Target: polymerase nucleotidyl transferase domain-containing protein from Clostridia.

Target sequence: MSPNQKAIDIARLYVETLRKKNLPIKSVILFGSQARGDYESDSDIDVLVVTEKLDAKIREVILNEAFEISLDKDVVLIPLIYDLEKFESPLFRSGPLYQSISREGIIILAYPHFRG

Starting minibinder: DDDDDDDDDDDDELDLYERIKDIFREFHHISKSYLKKYGKSKKNRKGIREILRIGHVYLMQKMNDVLEDSDIDLDEYKKKMQKLIDKLEKRLKK

All structures and binding effects were predicted computationally, and none was measured.

With R25→M and R53→A, the binder's predicted affinity stayed about where it was. On helix 1, M25 traded a salt bridge to target D44 and a hydrogen bond to the D42 backbone for nonpolar contact with V76. On helix 2, A53 still touched target F67 but lost the hydrogen bond to N64. A new salt bridge from binder R49 to target D72 may have compensated. The starting design remained the current lead.

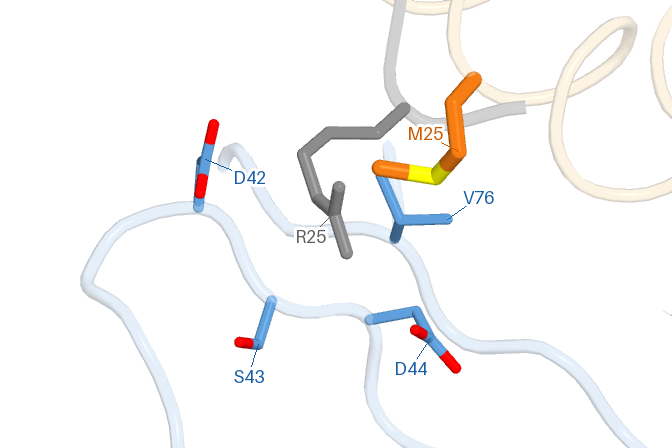
R25→M near target D42, D44 and V76, with the old side chain gray, the new one orange and target residues blue. In every panel, a dashed line is a polar contact in that particular model; the text goes by what most predictions agree on, which may be fewer bonds.

The computed effect of K21→L and N64→F on binding was negative. On helix 1, leucine stayed against target I78 but lost lysine's salt bridges to D44 and D46. On helix 2, phenylalanine still met target L80 but could not replace asparagine's hydrogen bonds to the P79 and I81 backbone. Either loss could have mattered, and neither change was kept.

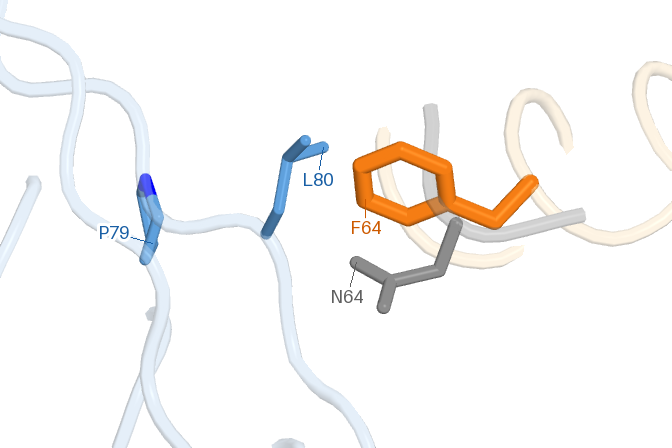
N64→F beside target P79 and L80, with the old binder superimposed on the new pose.

The E13→P and M60→F variant's modelled engagement with the target likely remained steady. Position 13, on helix 1, lost only a glancing contact with target P96. On helix 2, F60 kept methionine's contacts with target L63, A66, F67 and P79 and added I78, so the ring seemed to fit without clear benefit. The current lead stood.

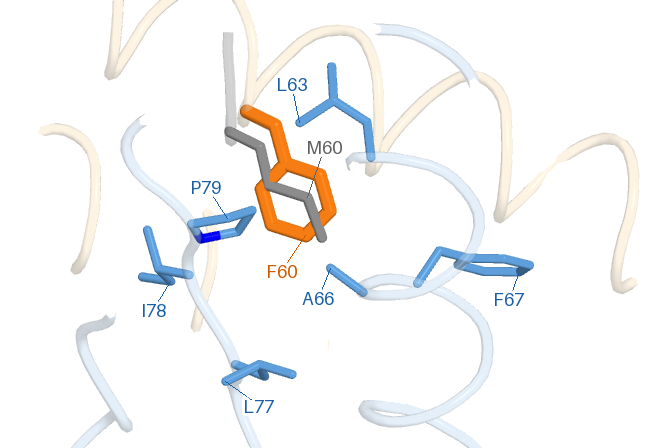
M60→F among target L63, A66, F67, I78 and P79.

What F24→I and H56→F did to predicted binding was strengthen it. On helix 1, the smaller I24 held target I78 and let go of V76. On helix 2, F56 lay against target F67, as histidine had, and also reached A66. A nonpolar ring plausibly suited that hydrophobic patch, though the changes were not tested separately. The variant became the current lead, despite losing binder N64's hydrogen bond to the target I81 backbone.

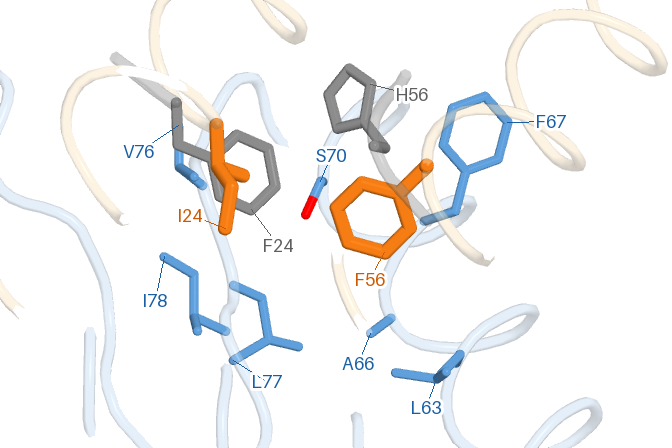
H56→F and F24→I with target A66, F67, V76 and I78.

Variant L14→F with K21→H gave a large loss in predicted affinity and was dropped. On helix 1, F14 lost leucine's hold on target P96 and L97. H21 hydrogen-bonded to target D46 but formed no salt bridge with it or D44, and binder Y17 lost its own hydrogen bond to that same D46. Histidine, usually uncharged, was probably a poor substitute for lysine beside these carboxylates.

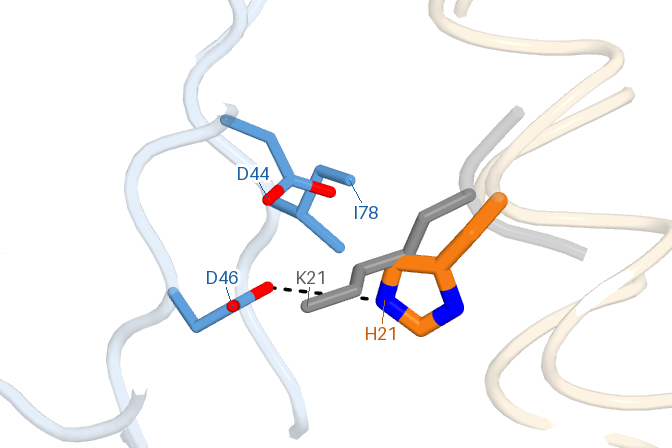
K21→H beside target D44, D46 and I78.

Applied to the current lead, K21→P and L52→R were predicted to be highly detrimental to binding. P21 touched only target I78, leaving D44 and D46 without their lysine partner, and proline may also have distorted helix 1. On helix 2, R52 kept target F67 and added L71, while binder L14 lost target P96 and L97. Both changes were discarded.

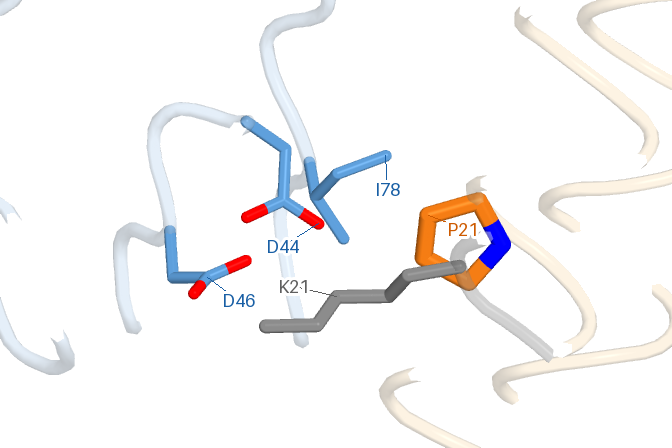
K21→P beside target D44, D46 and I78.

With L14→I and E68→F, expected affinity hardly moved. I14 retained target P96 but not L97. On helix 2, F68 replaced the salt bridge to target K86 with packing against K86 and Y82, possibly an even exchange. The current lead was unchanged.

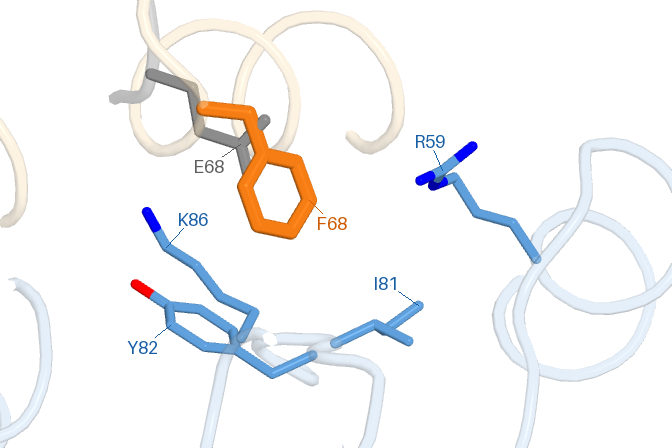
E68→F near target Y82 and K86, with the old binder superimposed on the new pose.

The effect of K21→Y and S31→Y on predicted binding was strongly negative. Y21 rested against target D46 and I78 but had no charge for salt bridges. Further along helix 1, Y31 reached target L71 where serine had made no lasting contact, while binder L14 again lost target P96 and L97. The added contact apparently could not cover these losses, and the variant was dropped.

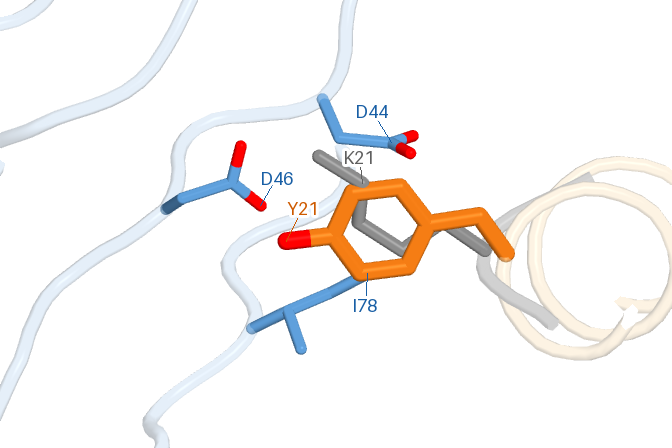
K21→Y beside target D44, D46 and I78.

The L67→A and K90→A variant's computed engagement with the target likely intensified. Binder L67, on helix 2, had only grazed target L80, and alanine made no lasting contact. Position 90, on helix 3, was off the interface throughout. Elsewhere, binder N64 regained contact with target L80 and hydrogen bonds to the P79 and I81 backbone, while some helix 1 contacts lapsed. The smaller side chain may have let helix 2 settle, but neither change was isolated. This became the current lead.

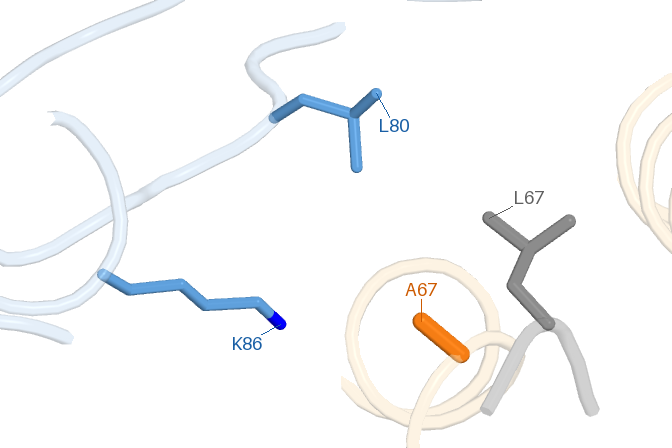
L67→A near target L80 and K86.

What R25→I and E68→A did to modelled binding was weaken it. I25 touched target D44 and V76 without arginine's salt bridge, and A68 only brushed target K86, losing that charge pair too. Earlier variants had lost each bridge without clear cost, so losing them together, or putting little in glutamate's place, may explain the result. Neither change was kept.

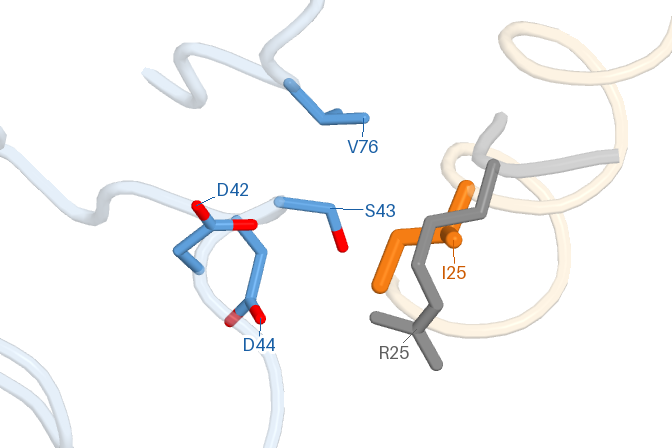
R25→I near target D42, D44 and V76.

Variant M60→L with M63→Y, both on helix 2, gave a gain in predicted affinity. L60 kept methionine's contacts with target L63, I78 and P79. Binder Y63 stayed on target I78 and extended to L80, which binder Y17 ceased to pack against. The broad ring may have covered this hydrophobic strand better, or the less flexible leucine may have helped. Both changes entered the current lead.

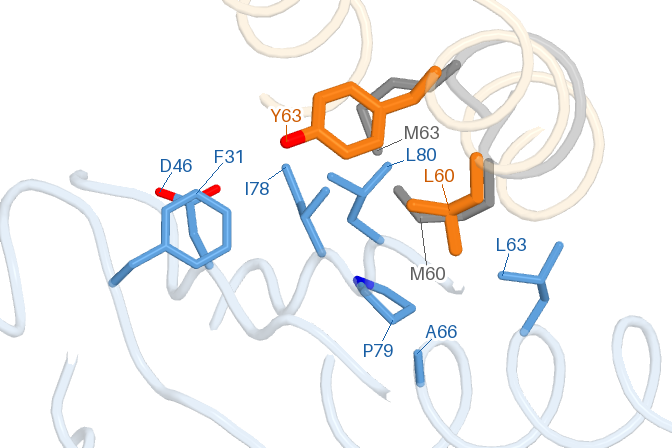
M60→L and M63→Y with target L63, I78, P79 and L80.

Applied to this binder, L16→I and Q61→R were predicted to be neutral for binding. Position 16, on helix 1, stayed off the interface. On helix 2, R61 exchanged glutamine's contact with target L63 for a salt bridge to E60, with no evident net benefit. The current lead stood.

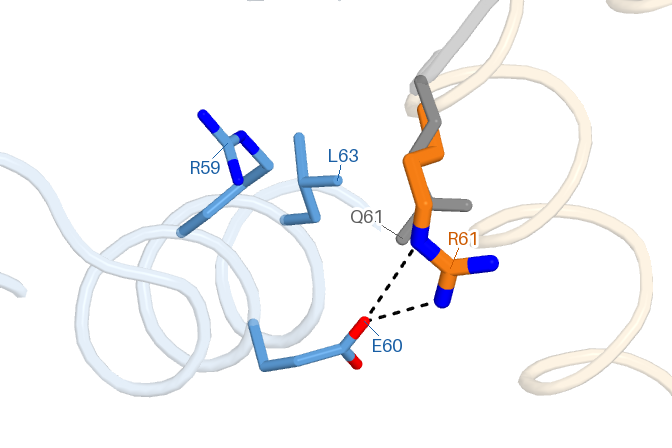
Q61→R near target R59, E60 and L63.

With D22→R and L52→V, predicted affinity fell. Position 22, on helix 1, had no lasting target contact before or after, and V52 met target F67 as leucine had. The contacts did not explain the loss, and the variant was set aside.

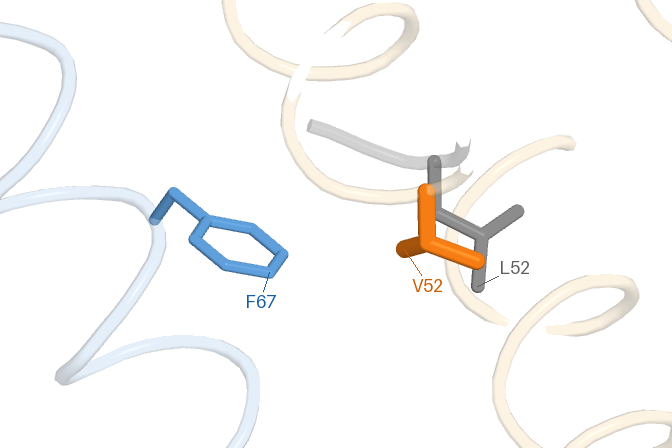
L52→V beside target F67.

The computed effect of Y17→M and E68→D on binding was negative. On helix 1, Y17 had only skimmed target L80 and Y82, whereas M17 sat against L80. The shorter D68 preserved the salt bridge to target K86. These contacts offered no clear cause, and neither change was kept.

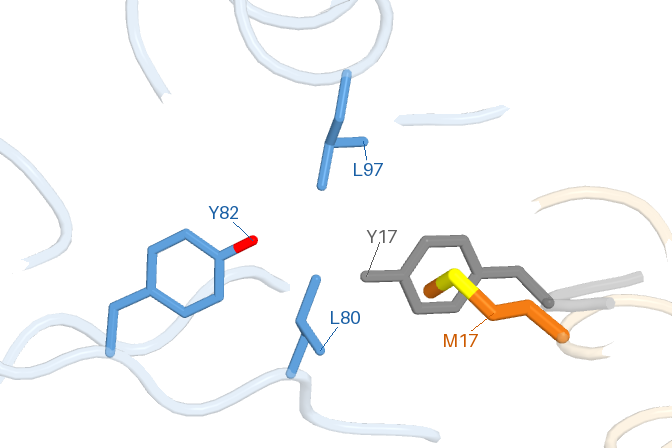
Y17→M near target L80, Y82 and L97.

The L16→I and L52→V variant's predicted engagement likely held steady. I16 remained away from the target, and V52 again kept the contact with target F67. This suggested that D22→R, alone or in combination, lay behind the earlier loss involving L52→V. The current lead was retained.

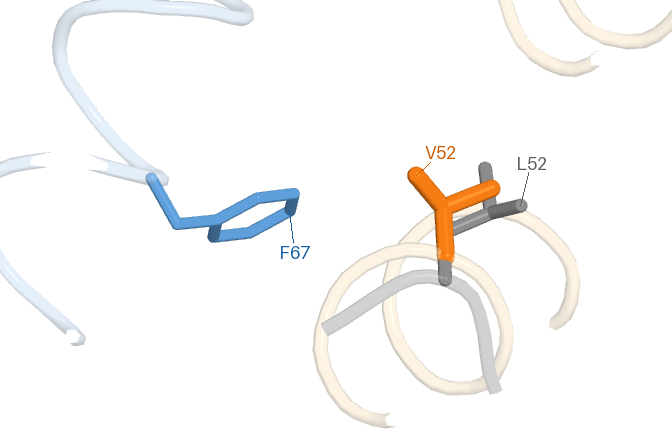
L52→V next to target F67.

What L16→I and D71→T did to expected binding was leave it about as it was. Neither binder position 16 nor the loop position 71 held a target contact before or after, consistent with that outcome. Neither change was adopted.

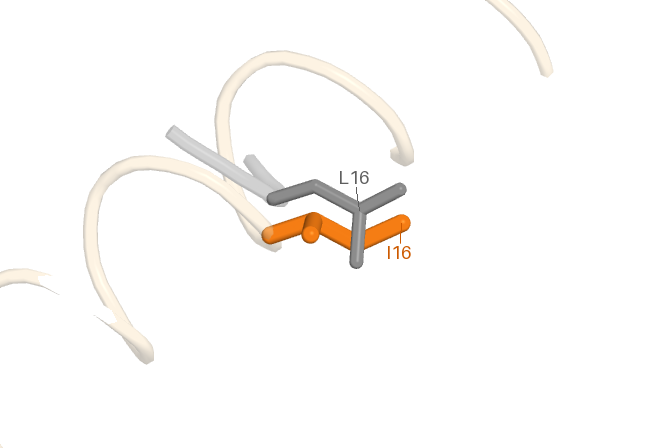
L16→I, with no target residue close enough to be drawn.

The best design overall carried F24→I, H56→F, M60→L, M63→Y, L67→A and K90→A. It was predicted to bind far better than the start, with a confidently modelled interface.

Final sequence: DDDDDDDDDDDDELDLYERIKDIIREFHHISKSYLKKYGKSKKNRKGIREILRIGFVYLLQKYNDVAEDSDIDLDEYKKKMQKLIDKLEARLKK

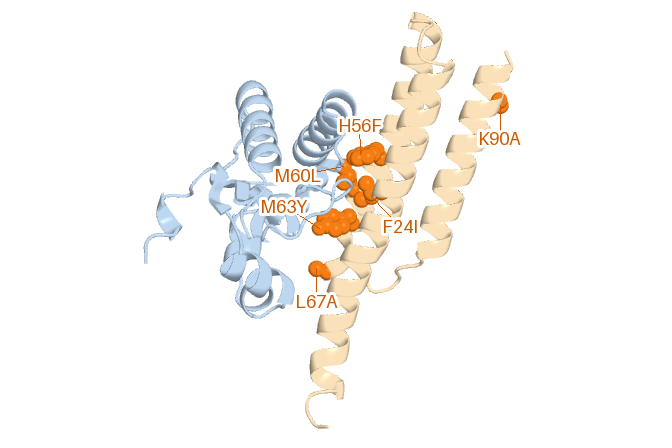
The final complex, with the target pale blue, the binder pale orange and side chains that differ from the start as orange spheres.

The predictions favored a hydrophobic center flanked by charged and polar contacts. At the center, binder I24, L60 and Y63 gathered around target I78, with the tyrosine extending to L80, while binder L52 and F56 covered target F67. The favored combination was aliphatic side chains at binder positions 24 and 60 and aromatic rings at 56 and 63, although these arrived in pairs. Alanines at 67 and 90 were likewise favored together.

Around that center, the clearest preference was for lysine at binder position 21, facing target D44 and D46. Every variant replacing it had weaker predicted binding, though each carried another change. The best design also kept binder N64 hydrogen-bonded to the target's P79 and I81 backbone, H28 hydrogen-bonded to target D74, and R49 paired with target E68 and D72. The predictions argued against uncharged residues at binder position 21, against removing the binder's R25 and E68 salt bridges together and, less firmly, against phenylalanine at 64 or arginine at 22.